User: The target is the FAD assembly factor SdhE from a Rhodospirillaceae bacterium: MDDRRKRILYRANHRGMTETDRLLGGFADAHLDAMTGPELDEFELLLDQGDNELLSWILADAPDNPDFAGNLVLKRIIAFKNNL

The starting antibody Fv, numbered sequentially along its heavy (H:) and light (L:) chains: VH: QVQLQQSDAELVKPGASVKISCKASGYTFTENRMHWVKQKPEQGLEWIGYISPSWGIAKYNEKFKGKATLTADKSSSTAYMQLNSLTSEDSAVYFCKMELLPYWGQGTTLTVSS VL: DIVMTQSQKFMSTSLGNRVSVTCKASQNVLIFLAWFQQKPGQSPKTLIYSISKRKSGVPDRFTGSGSGTDFTLTINNVQSEDLAEYFCQQGLSTSLTFGGGTKLEIK

Computed backbone of the complex, before any changes:
Amino acid sequence: MDDRRKRILYRANHRGMTETDRLLGGFADAHLDAMTGPELDEFELLLDQGDNELLSWILADAPDNPDFAGNLVLKRIIAFKNNL
Amino acid sequence: QVQLQQSDAELVKPGASVKISCKASGYTFTENRMHWVKQKPEQGLEWIGYISPSWGIAKYNEKFKGKATLTADKSSSTAYMQLNSLTSEDSAVYFCKMELLPYWGQGTTLTVSS
Amino acid sequence: DIVMTQSQKFMSTSLGNRVSVTCKASQNVLIFLAWFQQKPGQSPKTLIYSISKRKSGVPDRFTGSGSGTDFTLTINNVQSEDLAEYFCQQGLSTSLTFGGGTKLEIK
Repeated sequence: MDDRRKRILYRANHRGMTETDRLLGGFADAHLDAMTGPELDEFELLLDQGDNELLSWILADAPDNPDFAGNLVLKRIIAFKNNL
Repeated sequence: QVQLQQSDAELVKPGASVKISCKASGYTFTENRMHWVKQKPEQGLEWIGYISPSWGIAKYNEKFKGKATLTADKSSSTAYMQLNSLTSEDSAVYFCKMELLPYWGQGTTLTVSS
Repeated sequence: DIVMTQSQKFMSTSLGNRVSVTCKASQNVLIFLAWFQQKPGQSPKTLIYSISKRKSGVPDRFTGSGSGTDFTLTINNVQSEDLAEYFCQQGLSTSLTFGGGTKLEIK
């Protein structure tokens, strides 16, 4: 596992909020290894967002920020949540 | 079709170790954490831990640290649980369970007797 | 740990009736609530996940409802094959916890 993926995995699992640790950490455990460079870029953008914003977007099945409406990794996290 | 096929029932003596397998098919093995659950007769379900097949990272219920060791083999799509230093308290049915779209294995009965 | 409580250990009903199995969580578990059915000598079978989503192949007489800490599995038009034990589970924590179970009997 390269250093970039190690950092993403750590950040996804250490949000400090049980809900986002569960969702982002679980998604990273399942999918991070197979992600392409562009997917890693999109995931890092999500990891930079606050926990309350991310949680609200994921539970509502959509971001309320138009900058993230096209983020494909967010759509995959939403699909992941809907299969829990 | 998703299937979790567990290894056969085990009859073992106290102090021994046993390794229970859970072979997965019908989905991408590395994309789903595998949980292990203990059930004794007339008692509830008790979570043992999970293994992340992609990273080989396991998390344990504190009660089972030192008792259980969880591993996964990506090439055979098989999760394993080893139970050490067996006592009669370890006699139970053990299930593997997927985290996502949760299917359950059929269970493996472990009997520890003198 | 998140404690899941099923206060009714046993319930009795008649064929065709409606029954409700309740489950209470010690804290808000958001959408991460599942229901399982276990018949004697069998493994658990997932009925409901994400509070109210019926797993494929589960009859529509099984419905899940609730929010926050209080959850209900409702079985409409109870059939003889519904004689089983029913468990709730929280999945908010990866350290999964289960309710103690509710055994459904048919008079």

Expert: Every structure and every effect described here comes from computer prediction rather than measurement.

User: The first design has H:S52A, H:S54L and L:F32G. Both serines graze the target's D29, and L:F32 rests on its L23 and L84 (target residues carry no prefix). Is this a better binder?

Expert: No, a far worse one in the prediction, with no reliable pose. Glycine strips away a ring that covered two leucines, a plausible cause, though the serine changes may contribute. The starting design stays as the template.

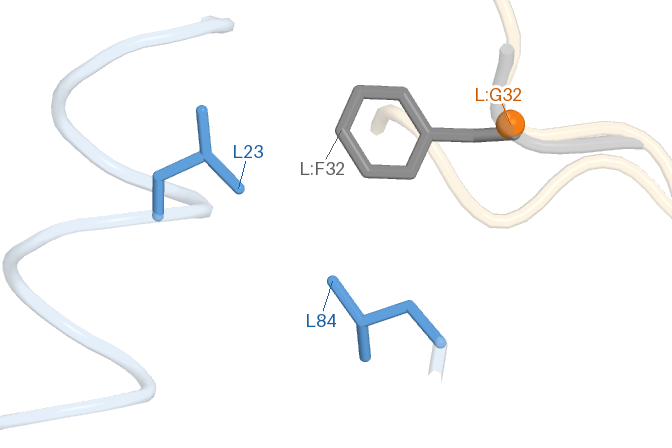
L:F32G laid onto the template's pose near L23 and L84, with the old side chain gray, the new one orange and target residues blue. Here and below, any dashes link polar atoms that lie close in one sampled model; some don't hold up in repeat predictions, and the text doesn't count them.

User: Next come H:S54G, H:L101N and L:T94L. H:S54 brushes D29 and D33, H:L101 lies against N83 with a backbone-to-backbone hydrogen bond, and L:T94 touches R22. Do they strengthen the hold?

Expert: No, predicted binding stays roughly where it was, so the template is unchanged. H:G54 and L:L94 make no lasting contact, while H:N101 keeps only the backbone bond. The lost contacts may matter little.

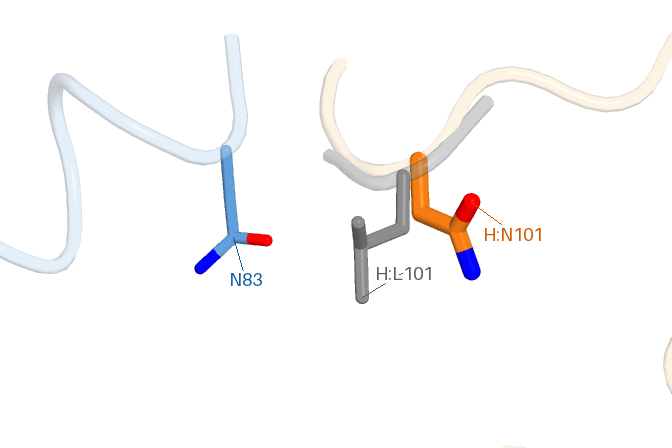
H:L101N beside the target's N83.

User: Suppose someone swapped in H:L100Q, H:L101W and L:L30Q. In CDR-H3, H:L100 sits against F80, N83 and L84 and H:L101 against N83, while L:L30 meets E19. Would that be an upgrade?

Expert: Yes, a large predicted upgrade, and this becomes the template. H:Q100 touches only F80, H:W101 keeps the backbone bond and packing with N83, and L:Q30 adds a hydrogen bond to E19. The broad indole or the new bond could help, but neither is tested alone, and some contacts with A30, N82 and L84 disappear elsewhere.

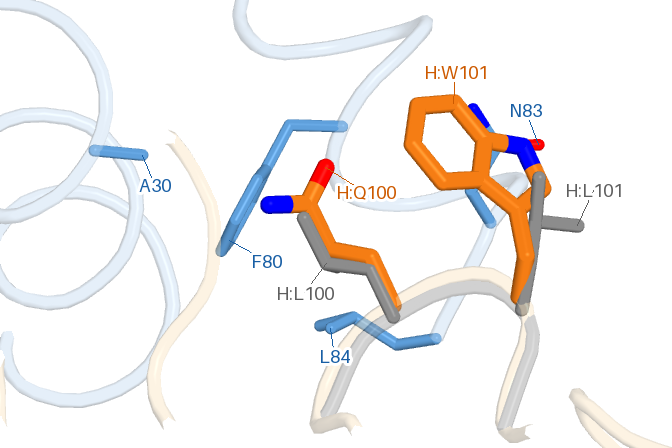
H:L100Q and H:L101W with the target's A30, F80, N83 and L84.

User: Take H:S52N, L:I31V and L:K53R. H:S52 now leans on D29, L:I31 on L59 and K81, and L:K53 hydrogen-bonds to N82 near the like-charged K81. Do they strengthen or weaken the complex?

Expert: They are predicted to weaken it. H:N52 hydrogen-bonds to D29, L:V31 keeps the same partners, and L:R53 adds a salt bridge to D61. But H:W55 loses L32 and its bond to the D29 backbone, which may outweigh those gains.

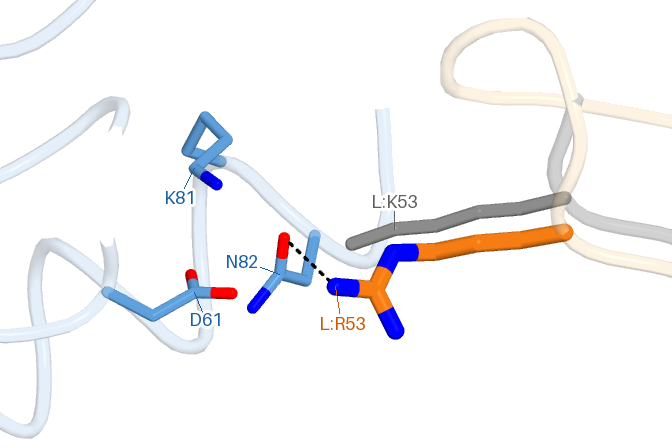
L:K53R near the target's D61, K81 and N82.

User: H:E31 lies on H31 of the target, H:S54 skims D29 and D33, and L:S93 skims T18 and R22. Would H:E31I, H:S54P and L:S93T count as affinity-maturing?

Expert: No, predicted affinity erodes sharply. H:I31 still meets the histidine, H:P54 remains marginal, and L:T93 has no steady partner. These small shifts don't explain the drop, though proline might strain CDR-H2 next to H:W55.

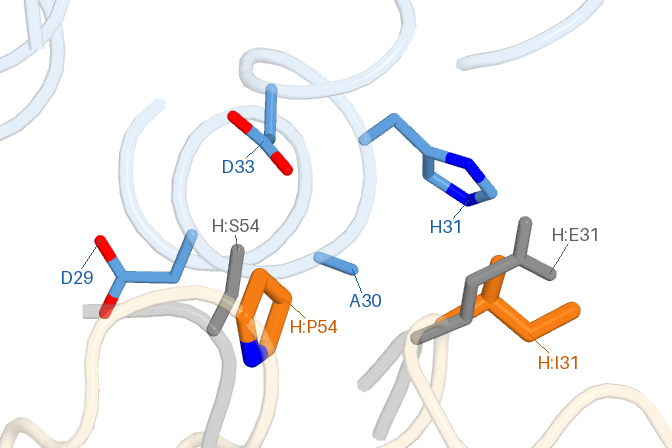
H:E31I and H:S54P facing the target's D29, A30, H31 and D33.

User: What about H:R33Y, L:Q30N and L:S93D? H:R33 forms a salt bridge with D29 close to R22, L:Q30 hydrogen-bonds to E19, and L:S93 hardly reaches the target. Do they make a better binder?

Expert: No, the model gives a far worse one and cannot place it with confidence. Tyrosine cannot replace the charge pairing with D29, which is a likely cause, although it is not separated from the light-chain changes.

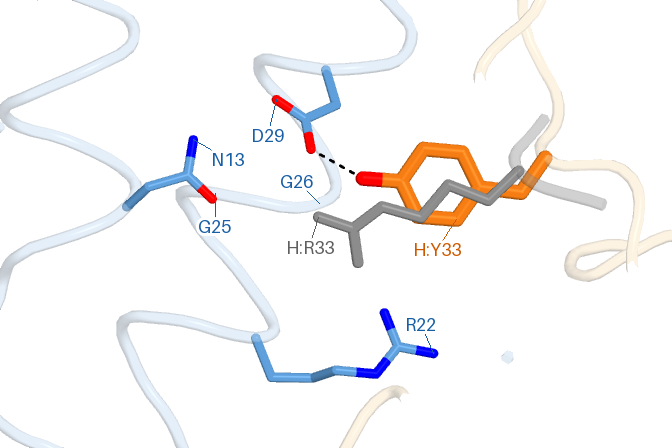
H:R33Y with the target's N13, R22, G25, G26 and D29.

User: L:G91, in CDR-L3, hydrogen-bonds to R22 through its backbone. Does L:G91Q alone tighten the grip?

Expert: No, predicted binding gets weaker. The backbone bond survives, but H:E99 shifts its packing from R22 to L84, and L:Y49 leaves N83. An added side chain probably crowds this spot and displaces its neighbours.

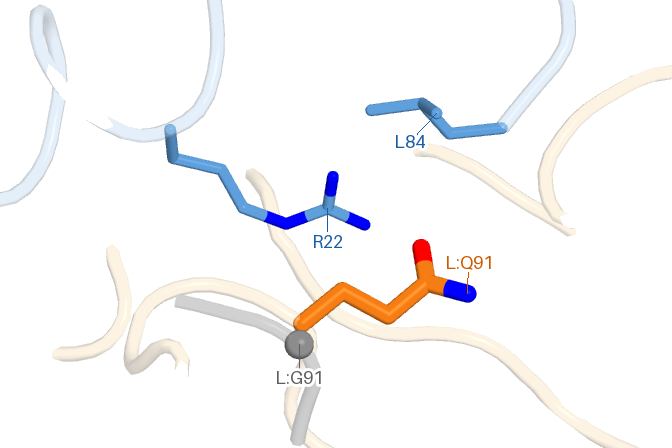
L:G91Q with the target's R22 and L84.

User: H:P102, in CDR-H3, only just reaches N83. Would H:P102H be an upgrade?

Expert: Yes, a predicted upgrade, and it joins the template. The histidine settles against L84, and L:S50 regains a hydrogen bond to that residue's backbone. The imidazole seems to cover the target's C-terminal end better than proline can.

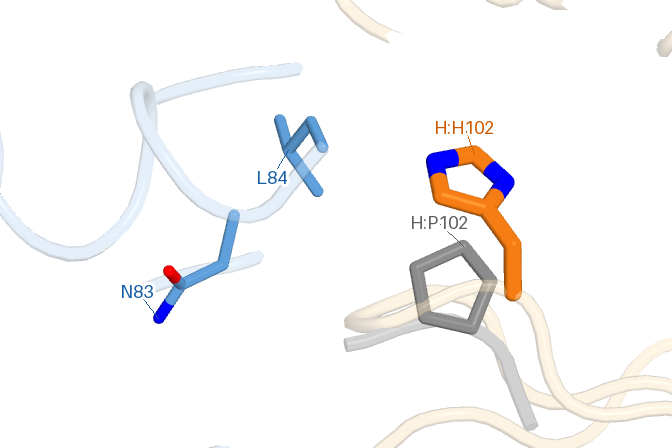
H:P102H beside the target's N83 and L84.

User: Now H:W101Y, L:K53F and L:G91T. H:W101 holds N83, L:K53 hydrogen-bonds to N82, and L:G91 has its backbone bond to R22. Does the complex strengthen or weaken?

Expert: It weakens greatly in the model. H:Y101 gains a hydrogen bond to N83 and L:T91 keeps the R22 bond, but L:F53 loses N82, and L:S50 lets go of L84. Crowding at L:91, as suspected with glutamine, could add to those lost polar contacts.

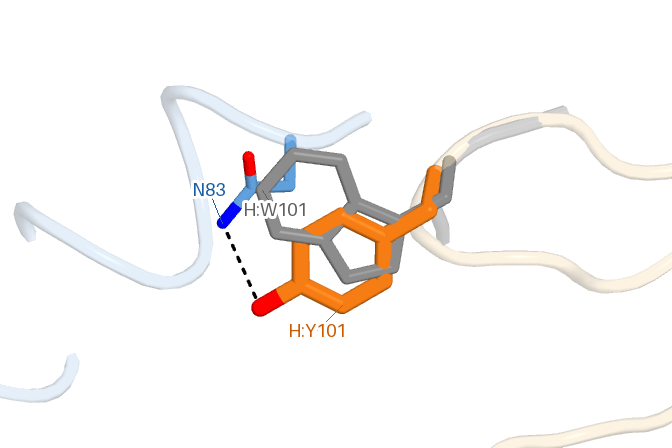
H:W101Y against the target's N83.

User: H:Y50 grazes D29, H:S52 rests on it, and L:S50 bonds to the L84 backbone. Would H:Y50R, H:S52F and L:S50L mature affinity?

Expert: No, computed affinity falls steeply. H:R50 finds no stable partner, H:F52 covers D29 and A30, and L:L50 trades its hydrogen bond for packing on K81, N82 and L84. Meanwhile H:R33 and H:W55 stop packing on D29, and H:W55 also leaves L32, so the bulky phenylalanine may be pushing them aside.

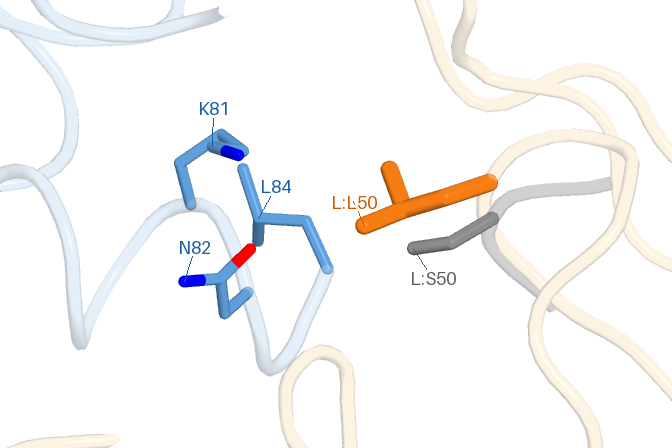
L:S50L near the target's K81, N82 and L84.

User: Consider L:Q30L, L:Y49S and L:L92M. L:Q30 by now only brushes E19, L55 and L59, the framework residue L:Y49 touches N83, and L:L92 lies on T18 and E19. Is this a better binder?

Expert: Yes, it is predicted to be, and it becomes the template. The restored L:L30 sits on E19, L:S49 loses contact, and L:M92 adds packing and a backbone hydrogen bond with R22. Elsewhere H:S52 bonds to D29 and H:H102 to the L84 backbone, while L:I31 leaves L59 and L:S50 leaves L84. Flexible methionine may suit the long arginine side chain, but the credit belongs to the set.

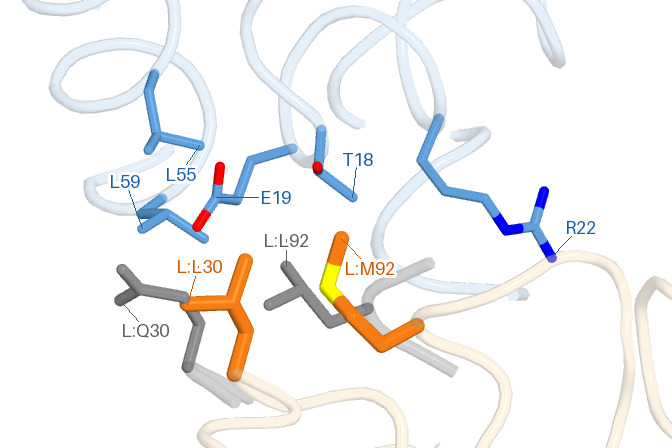
L:L92M and L:Q30L with the target's T18, E19, R22, L55 and L59.

User: H:E99 forms a salt bridge with R22 and touches L84, L:F32 contacts L23, K81 and L84, and L:G91 bonds to R22. Do H:E99W, L:F32E and L:G91W strengthen the hold?

Expert: No, predicted binding gets much weaker, and no dependable pose emerges. The design removes a salt bridge, puts a charge beside two leucines and adds two large rings around R22. Any of these could be responsible.

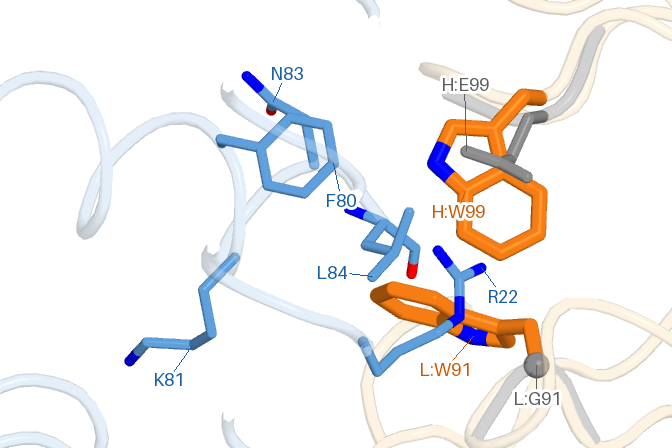
H:E99W and L:G91W laid onto the template's pose near R22, F80, K81, N83 and L84.

User: Suppose only L:F32V were swapped in, replacing the ring that spans L23, K81 and L84. Is that an upgrade?

Expert: No, a predicted downgrade. Valine keeps L84 but loses L23 and K81. Being hydrophobic is apparently not enough here, as the side chain also needs the reach to bridge these residues.

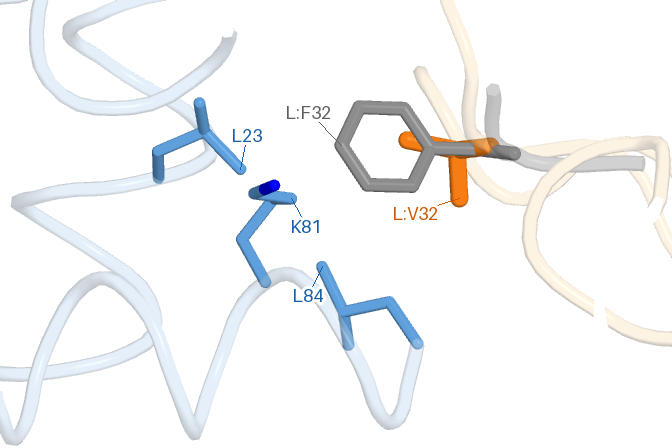
L:F32V with the target's L23, K81 and L84.

User: L:G91D would put an acid where the backbone bonds to R22. Does it strengthen or weaken the complex?

Expert: It weakens it severely in the prediction, leaving no trustworthy pose. Although aspartate could in principle pair with arginine, there is probably too little room, and its charge may repel H:E99, which already pairs with R22.

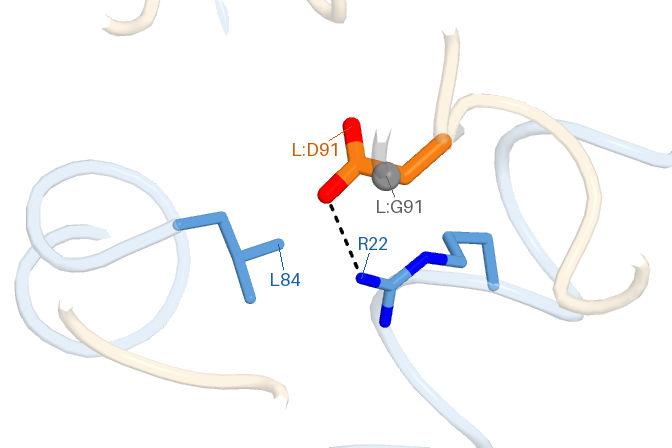
L:G91D near the target's R22 and L84.

User: And L:G91D together with H:R33S and H:W101M? The template's residues there hold R22, D29 and N83 respectively. Is that affinity-maturing?

Expert: No, predicted affinity drops heavily, again without a settled pose. L:G91D does that by itself, so this says little about giving up the D29 salt bridge or the tryptophan.

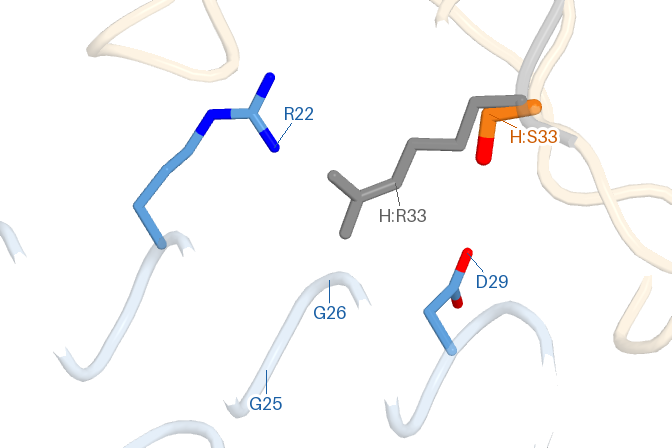
H:R33S laid onto the template's pose near R22, G25, G26 and D29.

User: H:R33 pairs with D29, H:S52 hydrogen-bonds to it, and L:K53 now only grazes N82 and N83. Do H:R33D, H:S52Y and L:K53G make a better binder?

Expert: No, a far worse one by prediction, with no credible placement. D29 would face a like charge and a bulky ring in place of two polar partners, which seems likelier to matter than losing the marginal lysine.

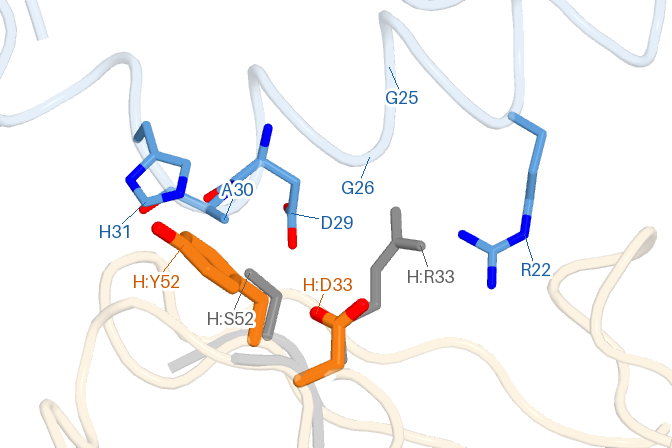
H:R33D and H:S52Y laid onto the template's pose near R22, G25, G26, D29, A30 and H31.

User: Does H:E99S, replacing the glutamate that pairs with R22 and touches L84, strengthen the hold?

Expert: No, modelled binding gets far weaker. Serine scarcely reaches either residue, L:M92 stops packing on R22, and H:R33 and H:S52 lose contacts with D29. The glutamate probably anchors R22 and offsets its repulsion with nearby H:R33, steadying the surrounding interface.

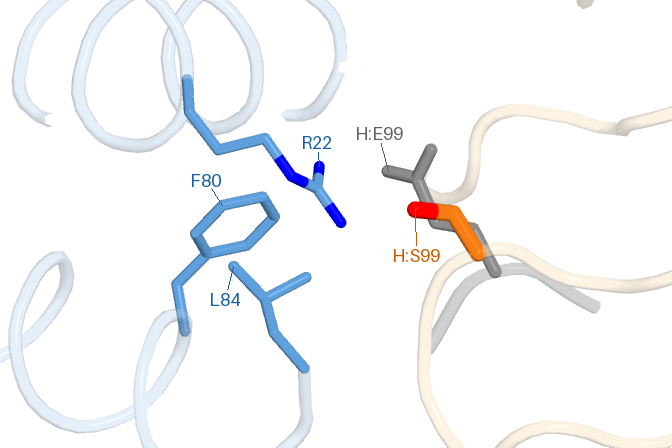
H:E99S with the target's R22, F80 and L84.

User: Suppose someone swapped in H:E31S, L:L30I and L:F32L. H:E31 touches the target's H31, L:L30 touches E19, and L:F32 spans L23, K81 and L84. Would that be an upgrade?

Expert: No, a computed downgrade. H:S31 only skims A30 and H31, L:I30 keeps E19, and H:W55 gains a hydrogen bond to D29. L:L32 retains only L84, as valine did, which makes the missing ring the likeliest cause.

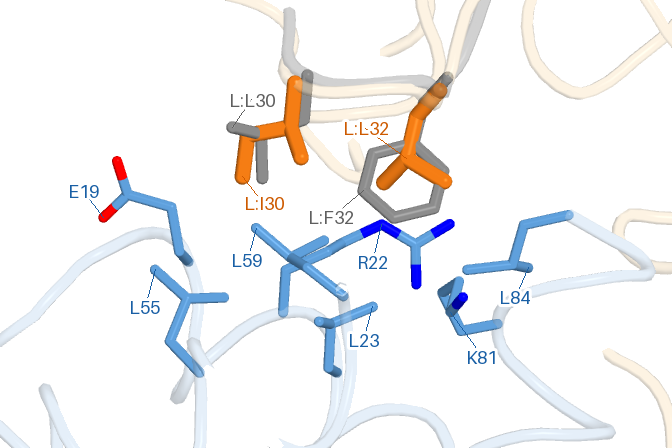
L:F32L and L:L30I with the target's E19, R22, L23, L55, L59, K81 and L84.

User: Which design is best overall, and what does this target want?

Expert: The best carries H:L100Q, H:L101W, H:P102H, L:Y49S and L:L92M, with L:L30 back as it began. It is predicted to bind far better than the start, with a confidently modelled interface.

Its sequence is: VH: QVQLQQSDAELVKPGASVKISCKASGYTFTENRMHWVKQKPEQGLEWIGYISPSWGIAKYNEKFKGKATLTADKSSSTAYMQLNSLTSEDSAVYFCKMEQWHYWGQGTTLTVSS VL: DIVMTQSQKFMSTSLGNRVSVTCKASQNVLIFLAWFQQKPGQSPKTLISSISKRKSGVPDRFTGSGSGTDFTLTINNVQSEDLAEYFCQQGMSTSLTFGGGTKLEIK

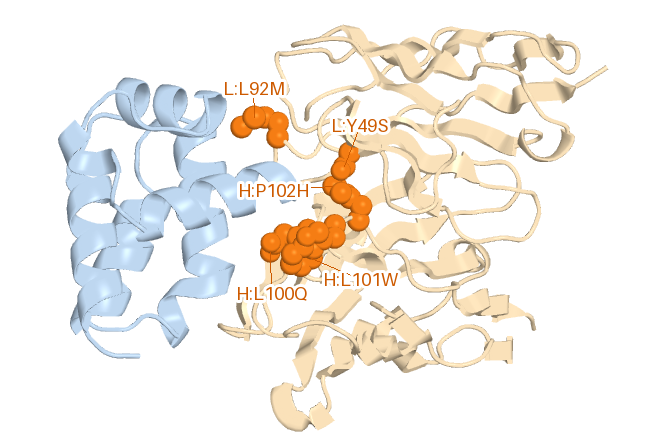
The final complex, with the target pale blue, the binder pale orange and side chains that differ from the start as orange spheres.

Around R22, the predictions favor an acid at H:99 and glycine at L:91, both supported by single changes, with methionine at L:92 alongside. They favor a large aromatic at L:32 to span L23, K81 and L84.

At D29 they favor arginine at H:33 and a small polar serine at H:52, though these are only tested in combinations. H:W55, never varied, covers the neighbouring patch of M1, L9, L32 and D33. At the target's C-terminal end, they favor histidine at H:102 against L84 and, less certainly, tryptophan at H:101 on N83 and glutamine at H:100 on F80.

They disfavor removing either salt bridge, shrinking L:F32, and adding bulk at L:91 or H:52. A new contact is unlikely to help if it displaces these anchors.